Designing a minibinder against bacterial peptidase M15

The binder covers a largely helical surface of peptidase M15, where exposed aromatic and aliphatic side chains lie among charged and polar ones.

Target sequence: MLESDFWEFIEYFKQQEFDCKCGCNTNNISEKLVRQLNNARFISGYSFKINSACRCENHNVSVGGSLDSSHKKGLAVDIAVVNSDMRYSILSTLIECGFSRIGIYKNFIHVDIDDDKPQDVIWYK

Starting binder, 82 residues: DKEMEERIKTFLKMIRYPPSEPKDLIISARLGIRLVEGNEKYKEEREEIEKLLKEFLKDLDNLEKYQKKLIKIAEKLLKKSQ

Here is the predicted structure of the unmutated complex.
């Protein structure tokens, strides 16, 4: 869990936005991930709604996440997207701010900084 | 204007956090360029950031050159050890 003084440097997100959605106390969010998201939000024309971030093992299983999910490592977020203009704007700012792993889904964009996985990739599902 | 003042304050808040790696500074410089893009009032500062960004990129290239030089020296060590 990140220290409270770190969050004083983060304008657009609060710590609890990254909590596991199952209601446990799991929040192992990466400092680097939050900073990169904050940078992207700074230049974005849209607010980022975090649909999913940290996941405990049980929650990851319950939502059908993979065994090696970057969400369990605190290295991933899913950002809500409701239309094509929003998708383009958010995607472009994520790339500009250094994200190199991006997944395109119907109603959200997955982004992660998992160095154990292939880099410079965009996938869709 | 008031909106721009608030955006500059936010930018300062963001870049005052210590960088974790060299590319953090590159991203911060690019955000600064985006902050003042198309605003003639801050043209000089934009050009200063652009110059600073060029210097950062040059320094990163120099680090790669030093690594390559060290690798070549290590290859000489290996050859002598054989």
């Amino acid at each position: 869990m990140l220290e409270s003084d770190f969050w004083e440097f983060i304008e657009y997100f609060k710590q609890q936005e990254f909590d596991c959605k199952c209601g446990c106390n799991t929040n192992n969010i990466s400092e680097k991930l939050v900073r990169q998201l904050n940078n992207a939000r700074f230049i974005s024309g849209y607010s980022f709604k975090i649909n999913s971030a940290c996941r405990c093992e049980n929650h990851n299983v319950s939502v059908g996440g993979s065994l090696d999910s970057s969400h369990k490592k605190g290295l991933a977020v899913d950002i809500a997207v409701v239309n094509s203009d929003m998708r383009y704007s958010i995607l472009s700012t994520l790339i500009e701010c250094g994200f190199s792993r991006i997944g395109i889904y119907k109603n959200f964009i997955h982004v992660d900084i998992d160095d154990d996985k292939p880099q410079d990739v965009i996938w869709y599902k | 204007d008031k909106e721009m003042e608030e955006r500059i304050k936010t930018f300062l808040k963001m870049i005052r956090y210590p960088p974790s790696e060299p590319k953090d500074l590159i991203i911060s410089a690019r955000l600064g360029i985006r902050l003042v893009e198309g605003n003639e009032k801050y043209k000089e500062e934009r050009e200063e950031i652009e110059k600073l960004l060029k210097e950062f990129l040059k320094d990163l290239d120099n680090l790669e050159k030093y690594q390559k030089k060290l690798i070549k020296i290590a290859e000489k060590l290996l050859k002598k050890s054989q």

The binder's first helix lies against the target's Phe9, Glu11, Tyr12 and Phe42. The loop that follows reaches the target's Phe6, Glu31, Lys32 and Arg35, and the second helix covers its Asn39, Phe42, Ile43, Glu96 and Cys97.

None of these binders was made or assayed, so all structures and outcomes are computed. Each trial makes substitutions in the parent, meaning the best binder so far.

1. What do F11A and K13Y do in the first helix? Prediction: Binding is greatly impaired, and the parent stays. Binder Phe11 rests against target Phe42, while Lys13 lies on target Phe9 and forms a salt bridge with target Glu11. The variant cannot be placed reliably. Losing the ring, the charge or both could be responsible.

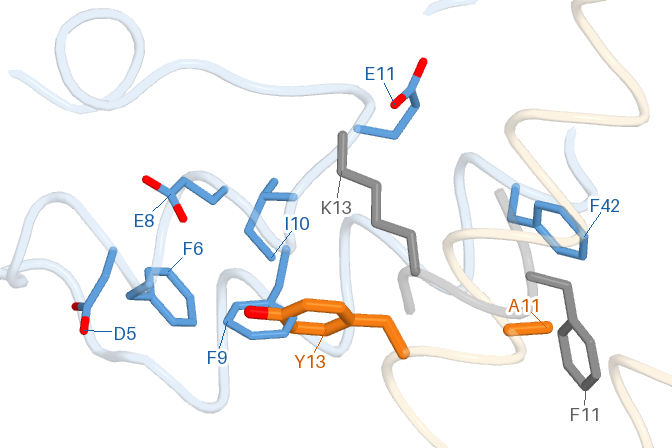
K13Y and F11A laid onto the parent's pose near target Phe9, Glu11 and Phe42, with old side chains gray, new ones orange and target residues blue. These views use one predicted model apiece and draw its polar contacts as dashes; the description keeps to bonds found in a majority of the models.

2. How does the same helix respond to F11W and M14N? Prediction: The pair sharply impairs binding. In the parent, Phe11 and Met14 both touch target Phe42, and Met14 also meets target Asn39. No dependable complex emerges. Tryptophan may crowd this patch, or the short, polar asparagine may cover it poorly.

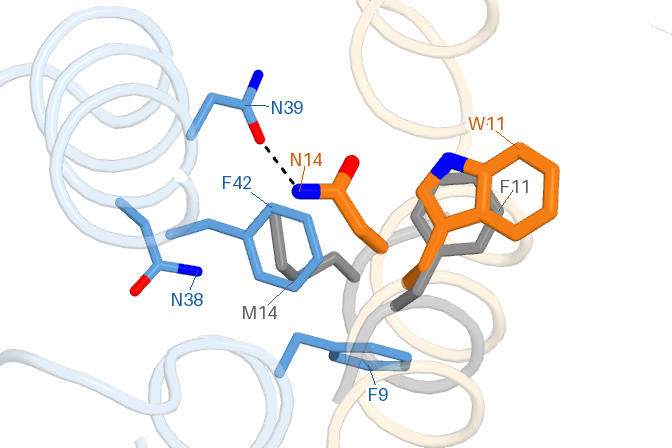
M14N and F11W beside target Phe9, Asn38, Asn39 and Phe42.

3. What follows from Y17L in the loop and D24E in the second helix? Prediction: Binding improves, and this variant becomes the parent. Binder Leu17 gives up tyrosine's contact and hydrogen bond with target Glu31 but still meets target Phe6, Phe9 and Arg35. Binder Glu24 keeps the salt bridge to that arginine and now also lies against it, perhaps through its extra methylene. Either substitution could supply the gain.

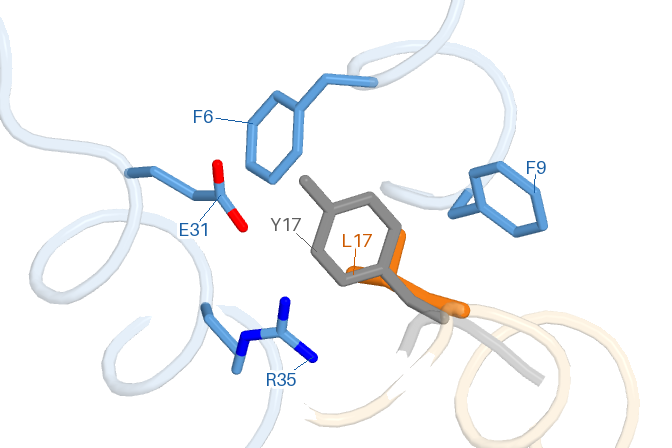
Y17L among target Phe6, Phe9, Glu31 and Arg35.

4. What happens with R7V and M14F in the first helix? Prediction: They impair binding severely, leaving the binder's placement uncertain. The parent's Arg7 donates a hydrogen bond to the backbone of target Phe42, which a valine side chain cannot do. A rigid ring may also fit less easily than binder Met14 beside target Asn39 and Phe42.

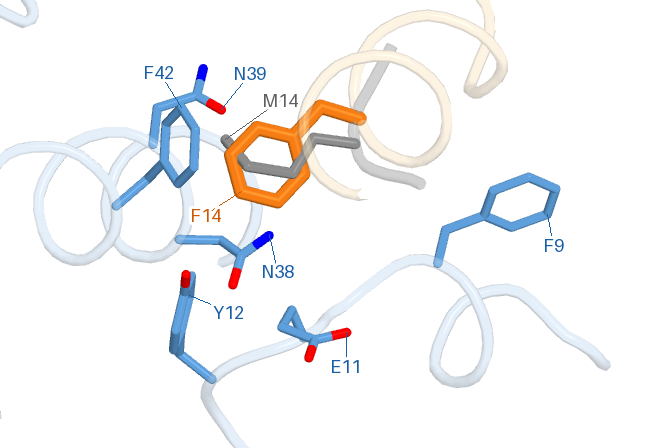
M14F with target Tyr12, Asn38, Asn39 and Phe42 nearby.

5. How do P18E in the loop and L31Y in the second helix fare? Prediction: Binding is heavily impaired. The parent's Pro18 makes a backbone hydrogen bond with target Arg35, and its Leu31 nestles among target Asn39, Phe42 and Ile43. With no trustworthy model of the variant bound, a loosened loop and an oversized tyrosine are both plausible causes.

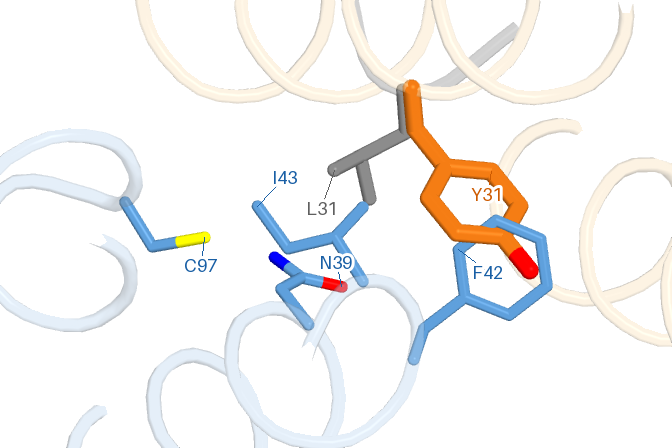
L31Y laid onto the parent's pose, near target Asn39, Phe42, Ile43 and Cys97.

6. What if K13M accompanies L17Y, which restores the loop's tyrosine? Prediction: The combination impairs binding. Methionine is long like binder Lys13 but cannot form its salt bridge to target Glu11. Tyrosine replaces the leucine facing target Phe6, Phe9 and Arg35. The bound arrangement is too uncertain to show what either does.

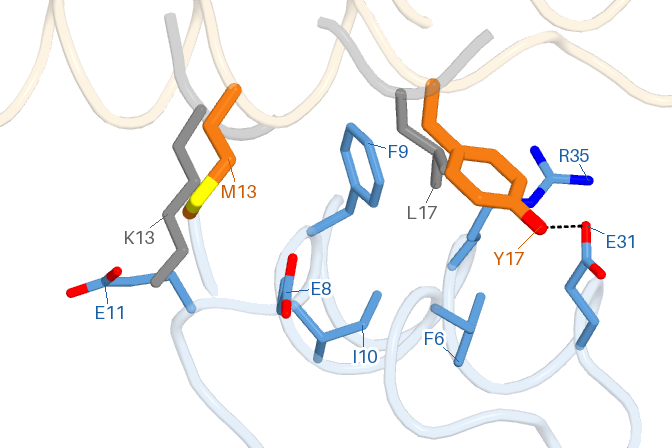
L17Y and K13M near target Phe6, Phe9, Glu11, Glu31 and Arg35.

7. What comes of R34I and L35I in the second helix? Prediction: Binding is essentially unchanged, so the parent is retained. Binder Ile34 loses arginine's salt bridge to target Glu96 yet touches both that residue and target Ile43. Binder Ile35 meets target Phe42 as leucine does. Elsewhere, binder Arg7 loses its hydrogen bond. These polar links may be dispensable, or the new packing may offset their loss.

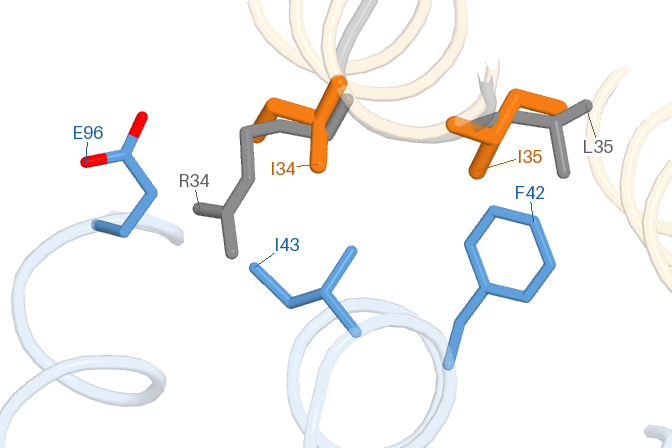
R34I and L35I alongside target Phe42, Ile43 and Glu96.

8. How do T10S and R16V affect the first helix? Prediction: They strongly impair binding, and the variant has no well-defined position on the target. The parent's Thr10 touches target Glu11, Tyr12 and Phe42, and its Arg16 lies against target Phe9. Both replacements are smaller, so they may leave these aromatic rings less covered.

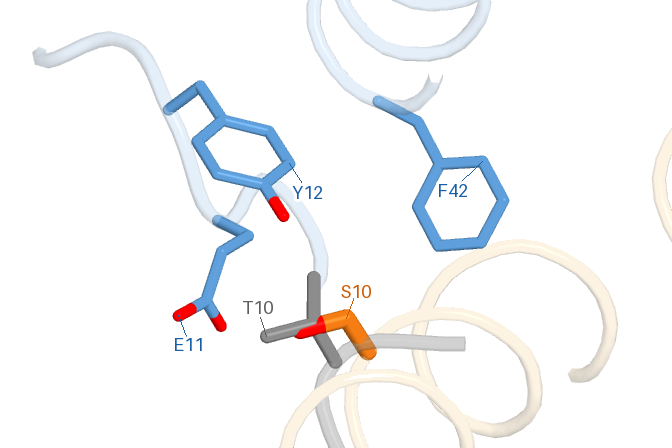
T10S next to target Glu11, Tyr12 and Phe42.

9. What is the effect of R16I with I27L? Prediction: Binding is impaired. Isoleucine may lack the reach of binder Arg16 toward target Phe9. In the second helix, leucine branches differently from Ile27, which fits against target Asn39 and Cys97. No reliable complex is available to separate these possibilities.

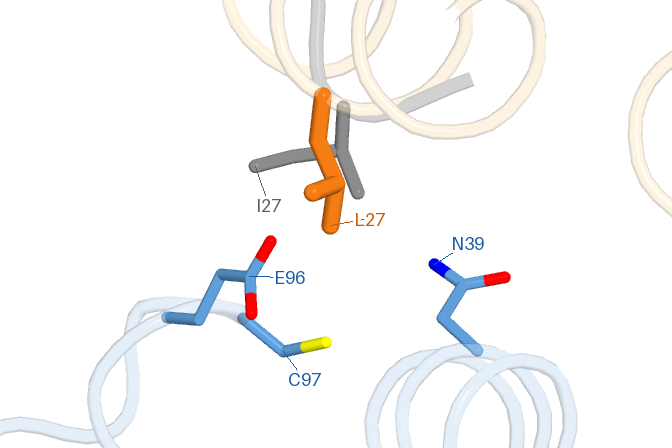
I27L near target Asn39, Glu96 and Cys97.

10. Where do T10I in the first helix and L57K in the third lead? Prediction: Together they improve binding, and both are carried forward. Binder Ile10 meets target Glu11, Tyr12 and Phe42, just as threonine does. It keeps the branched shape while adding nonpolar surface, which may suit the rings. Binder Lys57 has no lasting target contact, but its contribution cannot be excluded.

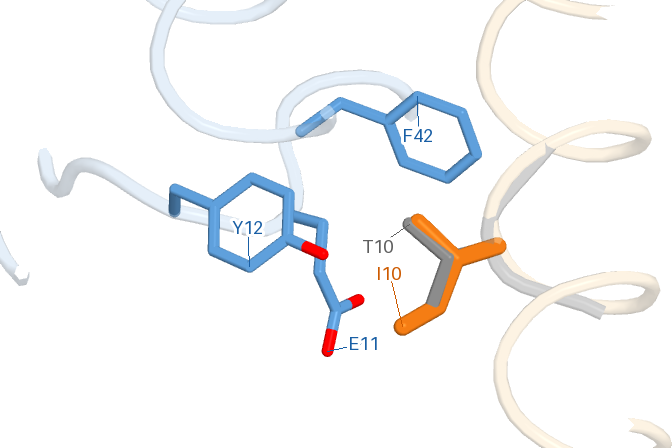
T10I next to target Glu11, Tyr12 and Phe42.

11. What about I10M together with L31Y? Prediction: Binding is greatly impaired, with no credible bound structure. The parent's Ile10 and Leu31 both border target Phe42. Since L31Y also appears in trial 5, suspicion falls on its bulky ring, although it is never tested alone and methionine could add to the loss.

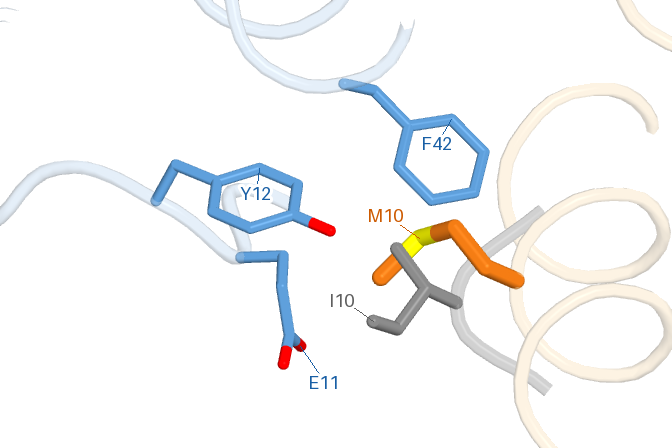
I10M beside target Glu11, Tyr12 and Phe42.

12. How does the binder take K13I and P18Q? Prediction: These impair binding severely. Isoleucine cannot reproduce the salt bridge from binder Lys13 to target Glu11. Glutamine lacks the ring of binder Pro18, which may hold the backbone ready to bond with target Arg35. Both ideas rest on the parent, as the variant's placement is unresolved.

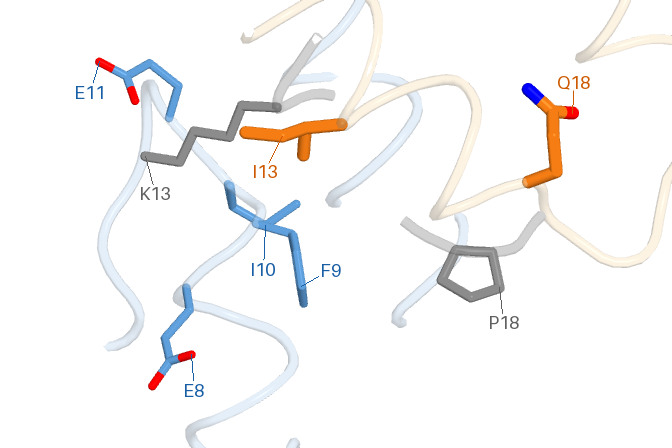
K13I and P18Q, shown with target Glu8, Phe9, Ile10 and Glu11.

13. What does L17Y do when paired with K23N in the second helix? Prediction: The pair impairs binding. Binder Tyr17 regains its hydrogen bond to target Glu31, and position 23 has no persistent contact before or after. Target Arg35 now bonds to binder Ser20 instead of Pro18, and binder Ile27 parts from target Asn39. Accommodating tyrosine may cost more than its hydrogen bond returns.

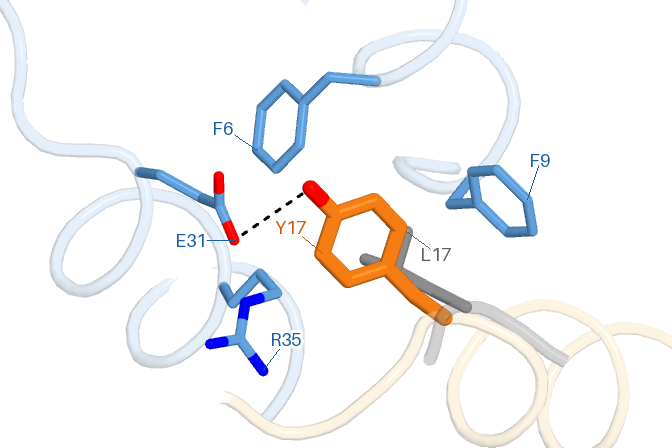
L17Y among target Phe6, Phe9, Glu31 and Arg35.

14. What results from L17F in the loop and R30D in the second helix? Prediction: Binding is sharply impaired. Binder Phe17 still touches target Phe6 and Phe9 but loses target Arg35. Binder Arg30 donates a hydrogen bond to the backbone of target Glu96, whereas Asp30 makes no stable contact and might be repelled by that glutamate. Either loss could matter.

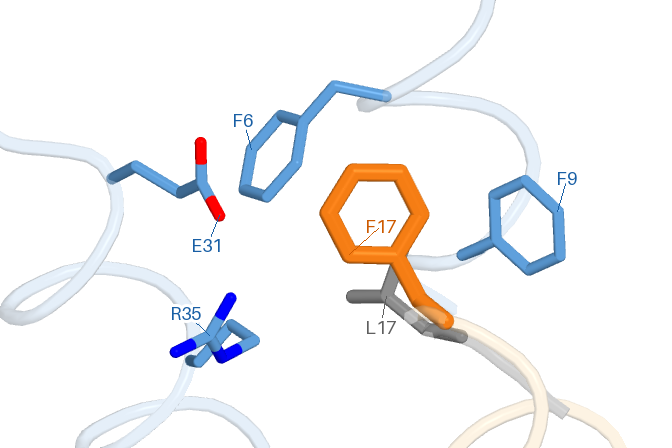
L17F among target Phe6, Phe9, Glu31 and Arg35.

15. What if I10T and E24D restore two starting residues? Prediction: Binding stays about level, and the parent keeps Ile10 and Glu24. Binder Thr10 meets the same target Glu11, Tyr12 and Phe42, while Asp24 rests against target Arg35 and retains the salt bridge. This cautions against crediting the earlier gains to T10I or D24E alone.

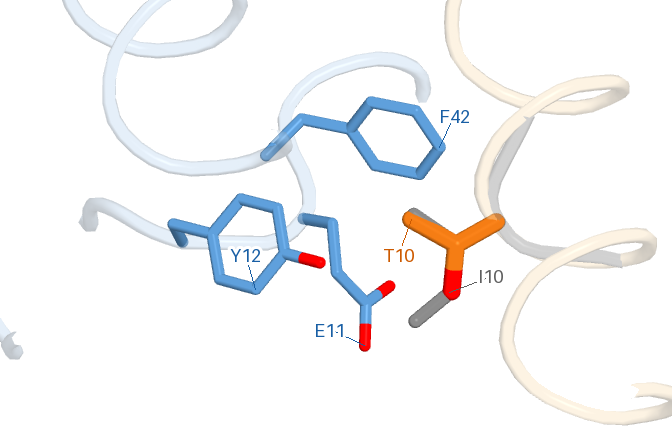
I10T next to target Glu11, Tyr12 and Phe42.

16. How do K54A in the third helix and Q67W in the fourth play out? Prediction: They greatly improve binding, giving a new parent. Neither position holds a target contact before or after. Elsewhere, binder Arg7 settles against target Phe42, binder Met14 reaches target Asn38, and binder Leu17 adds a backbone hydrogen bond with target Arg35. Helix-favoring alanine or bulky tryptophan might adjust the fold, but the contacts do not reveal how.

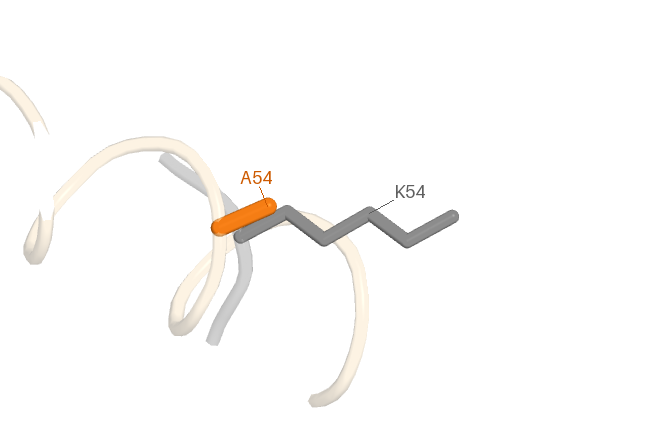
K54A, with no target residue close enough to be drawn.

17. What does E24D do alongside K68E in the fourth helix? Prediction: Binding is strongly impaired. Binder Asp24 preserves the contact and salt bridge with target Arg35, and position 68 stays off the interface. Yet the contacts gained in trial 16 disappear. The shorter acid or the charge reversal may shift how the binder sits.

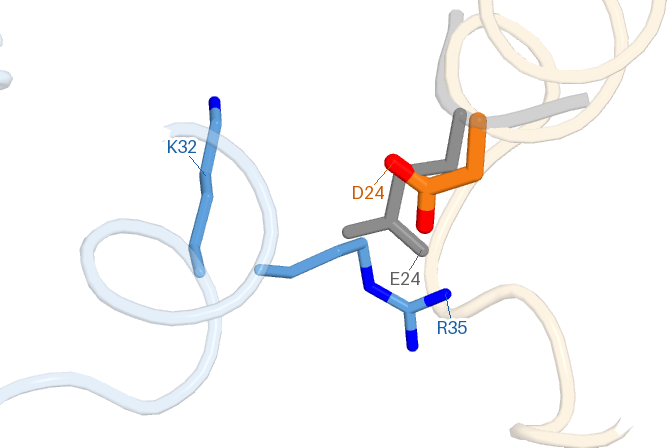
E24D near target Lys32 and Arg35.

18. How does K23Q combine with its neighbor E24D? Prediction: The two impair binding by a wide margin. In this parent, Lys23 lies against target Gly98 and hydrogen-bonds to its backbone, whereas Gln23 only grazes target Gln36 and Gly98. Binder Asp24 still pairs with target Arg35, but binder Leu17 loses its backbone bond to that arginine. Reduced reach at either position may be the cause.

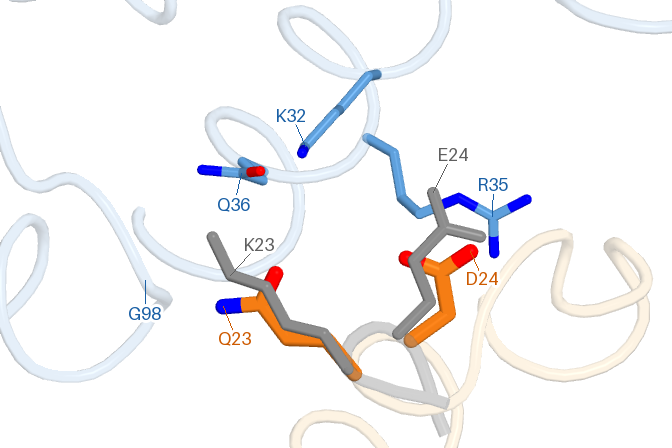
E24D and K23Q with target Lys32, Arg35, Gln36 and Gly98.

19. What happens when M14L joins E24D? Prediction: Binding is heavily impaired, and the parent stands. Binder Leu14 keeps target Asn39 and Phe42 but loses Asn38. Binder Asp24 holds its salt bridge, and Lys13 gains packing against target Glu11. Leucine may be too short. However, E24D is common to trials 17 to 19, so glutamate may matter more in this parent than in that of trial 15.

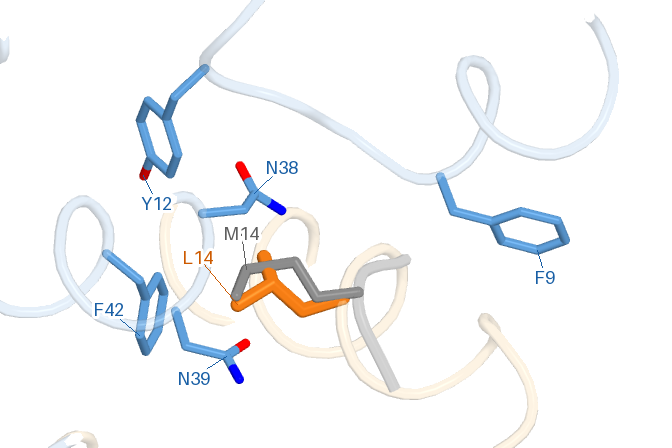
M14L beside target Phe9, Tyr12, Asn38, Asn39 and Phe42.

The best design overall comes from trial 16. It carries T10I, Y17L, D24E, K54A, L57K and Q67W, and is predicted to bind far better than the starting binder.

Final sequence: DKEMEERIKIFLKMIRLPPSEPKELIISARLGIRLVEGNEKYKEEREEIEKLLAEFKKDLDNLEKYWKKLIKIAEKLLKKSQ

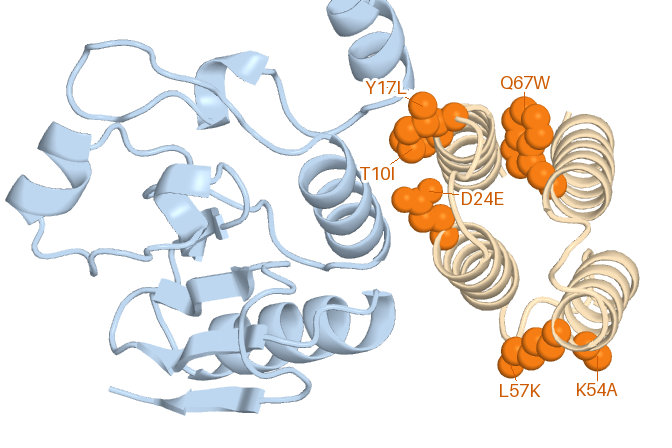
The whole final complex, with the target pale blue, the binder pale orange and side chains that differ from the start as orange spheres.

The predictions favor nonpolar cover around target Phe42, supplied by binder Ile10, Phe11, Met14 and Leu31, with Ile27 against target Asn39 and Cys97. Threonine also serves at position 10. At binder position 17, facing target Phe6, Phe9 and Arg35, designs with leucine fare better than those with an aromatic ring, and the favored loop keeps Pro18.

Around this center, the predictions favor complementary charges: binder Lys13 for target Glu11, binder Glu21 for target Lys32, and an acid at binder position 24, preferably glutamate, for target Arg35. The binder's long Arg7, Arg16 and Lys23 add further contact, while positions 34 and 35 tolerate isoleucine together. Away from the interface, binder Ala54 and Trp67 are worth keeping as a pair.

The changes to avoid in the binder are tyrosine at 31, an acid at 30, and replacement of Phe11, Lys13, Met14, Arg16 or Pro18. Each of these warnings comes from paired substitutions, so it marks a predicted risk without isolating a cause.